# Tuning a minibinder against oxidized purine nucleoside triphosphate hydrolase

The binder covers a patch of oxidized purine nucleoside triphosphate hydrolase where loops, strands and helices meet, mixing glutamates with nonpolar side chains and exposed backbone. The binder itself has 63 residues, forming two helices and a short tail.

Target sequence: MEFADVTLCFLVRDLPDGGRDVLLGQKKTGFGAGKVVGLGGHVEPGESDAEAACREVFEESGVTVHETDLVDAGTVRFVFPARPEWNMRTRLFVAMRWDGEPQESLEIAPEWFAVDNLPVERMWQDAEHWLPMALGGTVLDIDVVLNDDNTTVSHVTHR

Starting binder: MSEIEKIQELVRIIVREMRALIKMLERLQKKKKRSESDEEMMEILKAMIDFLDKLEKKYGPPQ

The two are predicted to dock like this:
């Protein structure tokens, strides 16, 4: 089974009131325009997963995350039985330190959300099956298998 | 390379190239003074980005 290699990196901040926010982005281009997604993208030839994660965060938001500040949150494999060319192996990272402030681009509009009130209605349906666990500190090693609609989750397999 | 791997590679390239074109367009949009040549380039970039966006929507995954 062939998987495209992809990264997602979640910038997390503690608030003075004890709350916690995560940086996501409203996608402006491509398939999924209008959806709220994590910052990330394809791993390019010659890159490590960590290198790709930092590059994508910078390209999409202008923020610099150093590789040494990445926390490994594991892997989610998205399996699309009806469209196997869409299969993605997604490496997840969390960062609590960075340089700079998020900037909007033509590709994505960065936006902060409370970790305990994620915008699930604006995200792909699969996100509710893994994102809260990743933000809660679980190191994931799972398969998320989609239904034939390529949108709703059929089942999740834990490794 | 399998047909699946070829499509995955094509999508990766489409996204990378579209990103590069978007960054070029952003740089031109931020110029304080743009030449007629700059304006023509911006229109070309918009057309190329639109085409690649349609290809990504056809071949690429939901995210």

All structures and outcomes here reflect a prediction model's assessment of the interface, and none is a laboratory measurement. Each round makes one mutation in the parent sequence, meaning the best binder so far.

## Round 1

Problem: What does tyrosine in place of Arg16 do in the binder's first helix?

Solution: It is expected to reduce affinity greatly. Arginine forms a salt bridge with target Glu44, whereas tyrosine only rests against it, so losing the charge pair is a likely cause. Binder Lys23 also loses its hydrogen bond to the backbone of target Glu59.

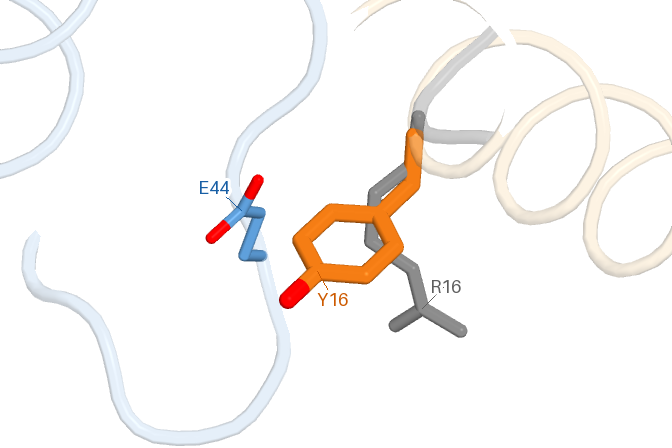
Tyrosine (orange) in place of Arg16 (gray), with target Glu44 (blue). In every panel, a dashed line is a polar contact in that particular model; the text counts only contacts that most of the models share.

## Round 2

Problem: How does glycine in place of Gln29, late in the first helix, fare?

Solution: Predicted affinity is about the same, and the parent sequence stays. Glutamine only grazes target Leu106, so glycine, which makes no lasting contact, seems to give up little.

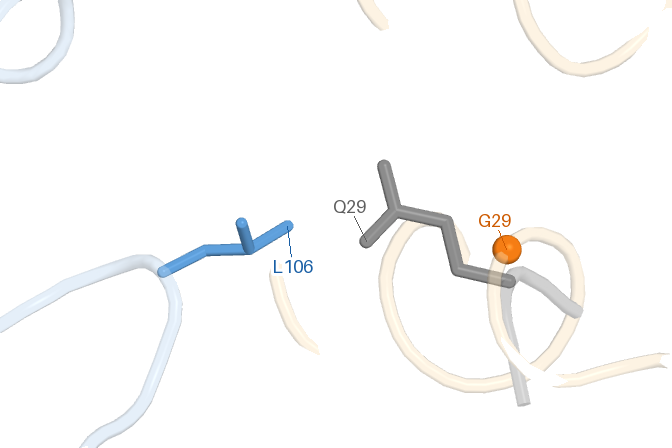
Glycine in place of Gln29, with target Leu106.

## Round 3

Problem: What about methionine in place of Gln29?

Solution: This variant is predicted to bind more weakly. Methionine settles against target Leu106, and binder Gln8 gains a hydrogen bond to the backbone of target Glu85, but binder Lys23 loses its bond to target Glu59. This exchange does not clearly explain the decline.

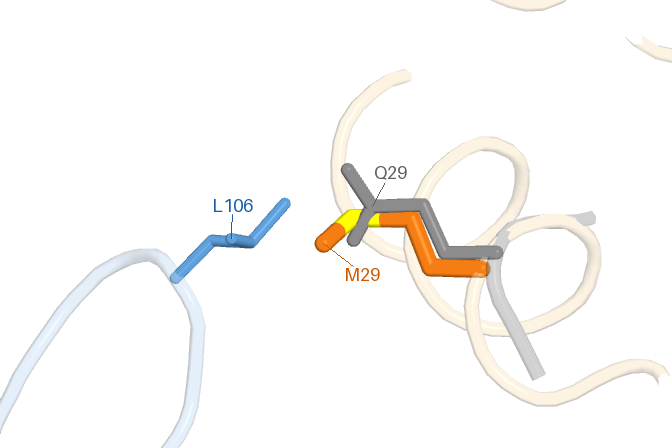
Methionine in place of Gln29, with target Leu106.

## Round 4

Problem: What follows from arginine in place of Glu26, in the first helix?

Solution: A large loss of affinity is expected. Glutamate lies against target Ser105 and Leu106 and hydrogen-bonds to the latter's backbone. The variant cannot be placed reliably, so a poor fit for the longer, positive side chain is only an inference.

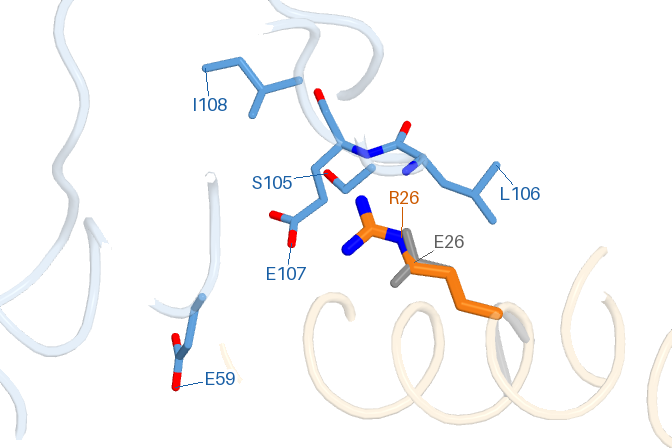
Arginine in place of Glu26, overlaid on the parent's pose, with target Ser105, Leu106 and Glu107.

## Round 5

Problem: How does the binder respond to leucine in place of Pro62, in its tail?

Solution: It is predicted to bind far more weakly. Proline nestles among target Phe31, Phe80, Trp86 and Trp124, while the leucine variant's position is uncertain. Proline's rigid ring may shape the tail to fit these aromatic groups.

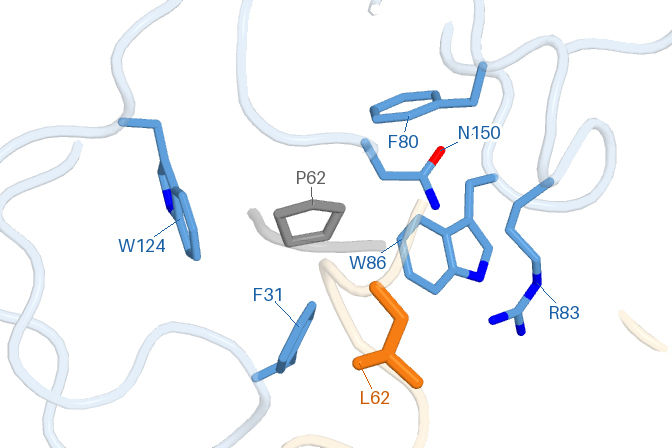
Leucine in place of Pro62, overlaid on the parent's pose, with target Phe31, Phe80, Trp86 and Trp124.

## Round 6

Problem: What is the effect of lysine in place of Arg12, in the first helix?

Solution: The mutation is expected to reduce affinity sharply. Arginine lies along target His42, Glu44 and Pro45 and forms a salt bridge with Glu44. Lysine keeps only the His42 contact, and binder Arg16 loses its own bridge to Glu44. Arginine's reach and broad, flat tip apparently matter beyond its charge, and new polar contacts elsewhere do not compensate.

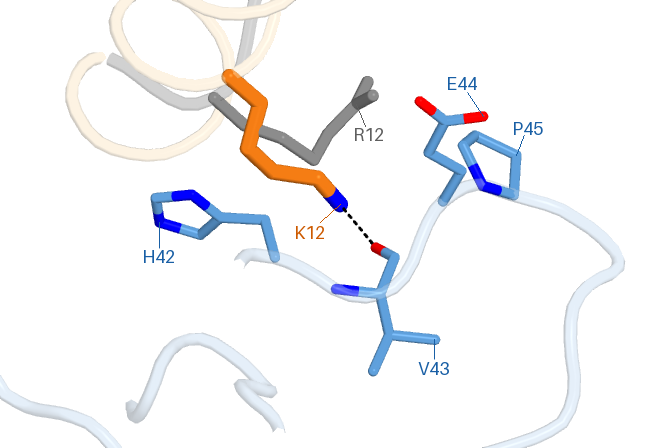
Lysine in place of Arg12, with target His42, Glu44 and Pro45.

## Round 7

Problem: What happens with glutamate in place of Arg19, midway along the first helix?

Solution: Much weaker binding is predicted. Although close to target Arg55, the original arginine forms salt bridges with target Glu56, Glu59, Glu60 and Glu107. No dependable arrangement emerges for the variant, plausibly because this acidic cluster repels glutamate.

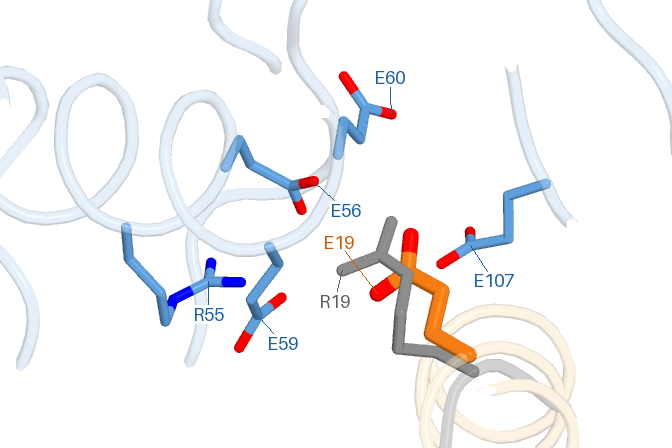
Glutamate in place of Arg19, overlaid on the parent's pose, with target Arg55, Glu56, Glu59, Glu60 and Glu107.

## Round 8

Problem: How does histidine in place of Arg16 compare with the parent sequence?

Solution: It is predicted to bind far more weakly, and its contacts cannot be assigned with confidence. Histidine is shorter than arginine and mostly neutral, so, like tyrosine, it probably cannot replace the salt bridge to target Glu44.

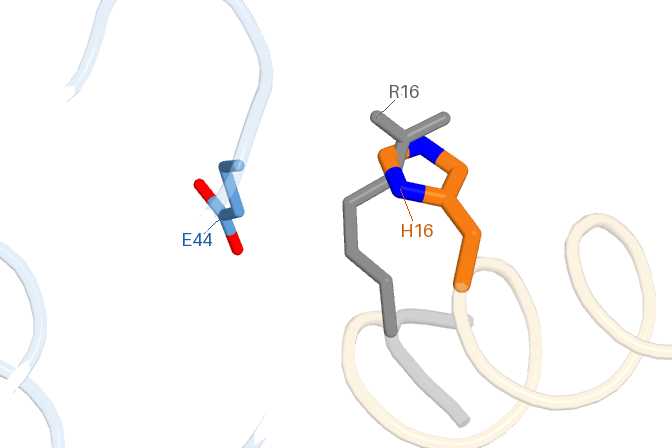
Histidine in place of Arg16, with target Glu44.

## Round 9

Problem: What does tyrosine in place of Asp53 do in the second helix?

Solution: Expected affinity drops steeply. Aspartate hydrogen-bonds to the backbone of target Gly30, while the variant's placement is unresolved. A bulky ring may not suit such a close approach to the target's loop.

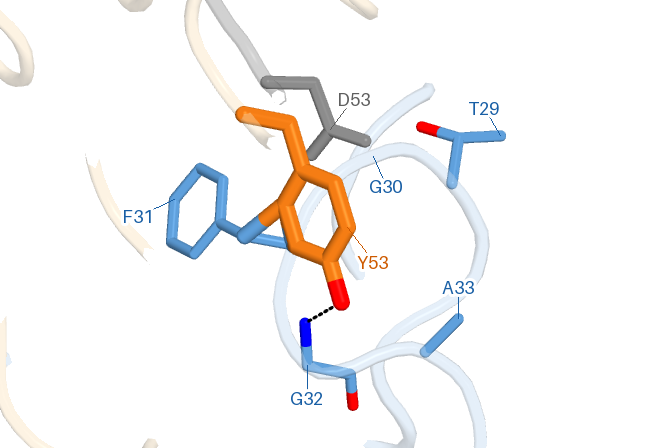
Tyrosine in place of Asp53, with target Thr29, Gly30 and Phe31.

## Round 10

Problem: What follows from leucine in place of Gln63, at the tail's tip?

Solution: This mutation is expected to enhance affinity and joins the parent sequence. Glutamine rests on target Trp124, whereas leucine meets target Met88. Pairing these nonpolar side chains probably shelters them from water.

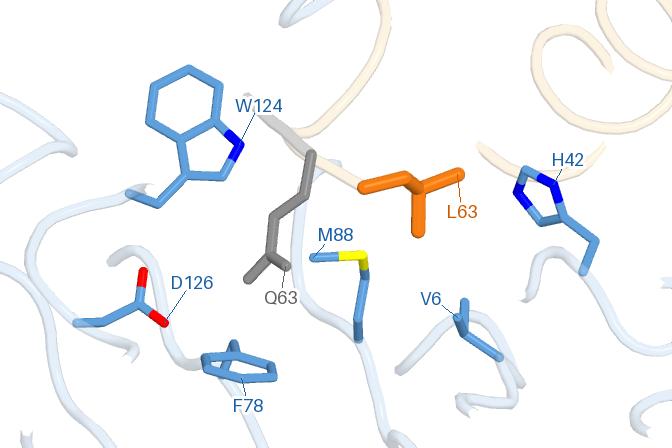
Leucine in place of Gln63, with target Met88 and Trp124.

## Round 11

Problem: How does lysine in place of Met18, in the first helix, fare?

Solution: The variant is predicted to bind more tightly and becomes the parent sequence, retaining Leu63. Methionine hardly reaches target Thr29, but lysine's amino group donates a hydrogen bond to it. Other gains may contribute: binder Gln8 touches target Ala4, binder Leu63 touches target Leu8, and binder Lys23 forms a salt bridge with target Glu107.

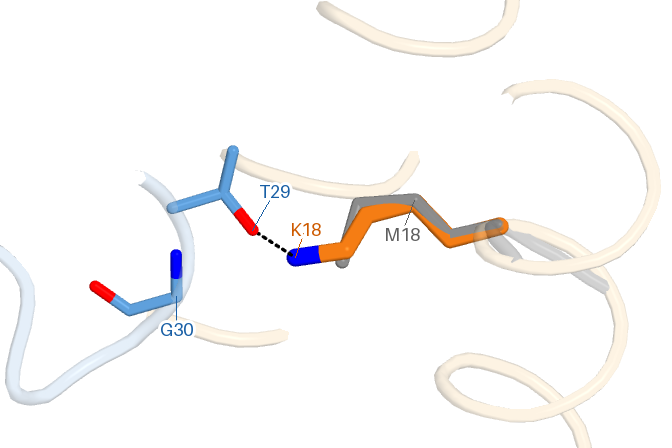
Lysine in place of Met18, with target Thr29 and Gly30.

## Round 12

Problem: What is the effect of methionine in place of Ile22, in the first helix?

Solution: Expected affinity holds roughly steady, so isoleucine stays. Both side chains lie against target Leu106 and Glu107, suggesting that either nonpolar shape serves. Binder Lys23 loses its bridge to Glu107 without evident cost.

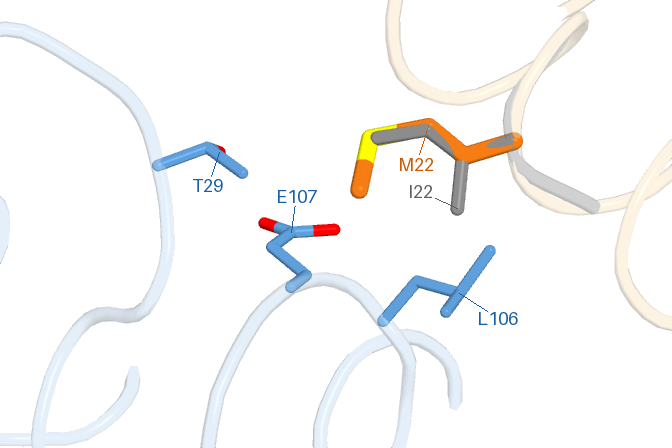
Methionine in place of Ile22, with target Thr29, Leu106 and Glu107.

## Round 13

Problem: What happens with valine in place of Phe51, in the second helix?

Solution: The variant is predicted to bind about as tightly and is not kept. Neither residue has a persistent target contact, which may explain the tolerance. Binder Lys23 again loses its bridge to target Glu107.

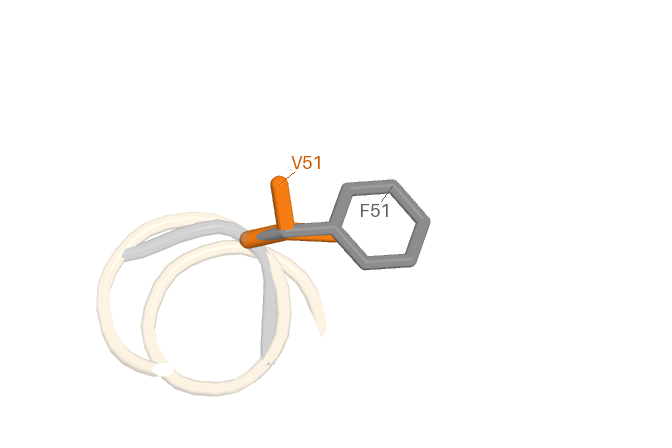
Valine in place of Phe51, with no target residue close enough to draw.

## Round 14

Problem: What about alanine in place of Glu26?

Solution: The mutation is expected to reduce affinity. Alanine only brushes target Leu106 and loses glutamate's hydrogen bond to its backbone, while binder Lys23 rearranges its polar contacts. Together with round 4, this suggests that glutamate's particular fit matters.

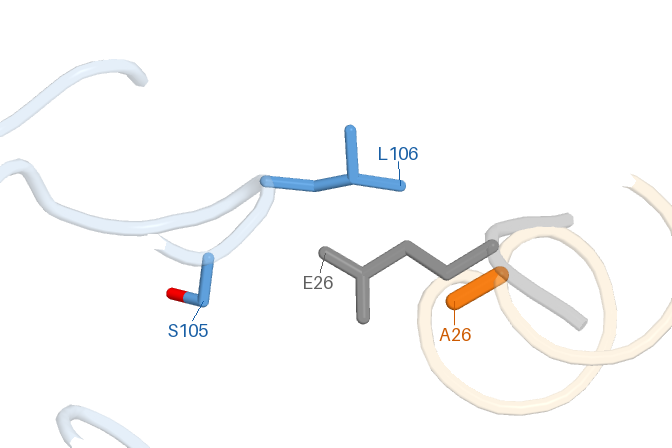
Alanine in place of Glu26, with target Ser105 and Leu106.

## Round 15

Problem: What does valine in place of Ile4 do, early in the first helix?

Solution: Predicted affinity is essentially unchanged, and isoleucine remains. Valine preserves the contacts with target Pro84 and Glu85, so isoleucine's extra carbon seems dispensable.

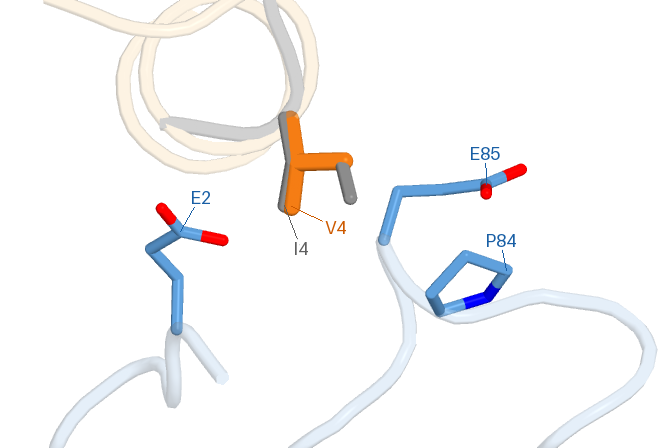
Valine in place of Ile4, with target Glu2, Pro84 and Glu85.

## Round 16

Problem: How does lysine in place of Leu63 compare with the parent sequence?

Solution: It is predicted to bind more weakly, so leucine stays. In the current parent sequence, leucine touches target Val6, Leu8, Gly41 and Met88. Lysine instead contacts target Phe78 and Met88 and forms a salt bridge with target Asp126, while binder Pro62 loses contact with Met88. The lost nonpolar packing apparently outweighs the bridge and other new contacts.

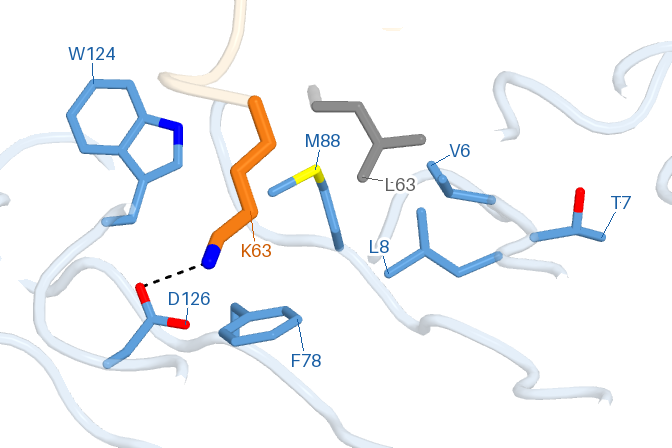
Lysine in place of Leu63, with target Val6, Leu8, Phe78, Met88 and Asp126.

## Round 17

Problem: What follows from leucine in place of Gln29?

Solution: Little change in affinity is expected, and glutamine is retained. Both residues merely skim target Leu106, so added nonpolar character seems to offer nothing here. Binder Lys23 loses its bridge to target Glu107.

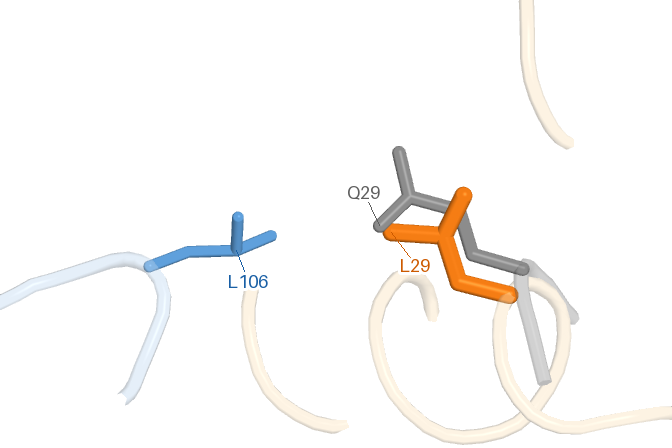
Leucine in place of Gln29, with target Leu106.

## What this target wants from a binder

The best design carries lysine in place of Met18 and leucine in place of Gln63. It is predicted to bind far more tightly than the starting binder, with a confidently modelled interface.

Final binder: MSEIEKIQELVRIIVREKRALIKMLERLQKKKKRSESDEEMMEILKAMIDFLDKLEKKYGPPL

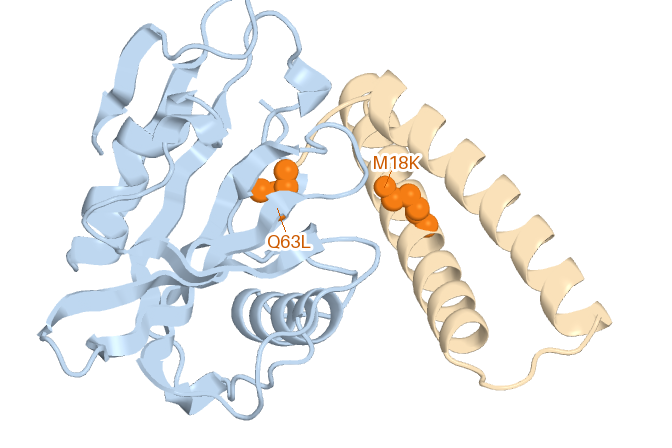
The final complex, with the target pale blue, the binder pale orange, and binder Lys18 and Leu63 as orange spheres.

Along the binder's first helix, the predictions favor arginines at positions 12 and 16 facing target Glu44, and another at 19 facing the acidic cluster. They also favor hydrogen bonds from binder Lys18 to target Thr29, and between binder Glu26 and Asp53 and the target backbone at Leu106 and Gly30, respectively. In the tail, they favor proline at 62 and nonpolar leucine at 63, both of which end up against target Val6 and Met88.

Binder positions 4, 22 and 51 tolerate the nonpolar alternatives tried, and 29 accepts glycine or leucine, though methionine lowers predicted affinity. The predictions argue against replacing the interface arginines (even with lysine at 12), putting alanine or arginine at 26, adding a bulky ring at 53, exchanging the proline at 62 for leucine, or placing a positive side chain at 63.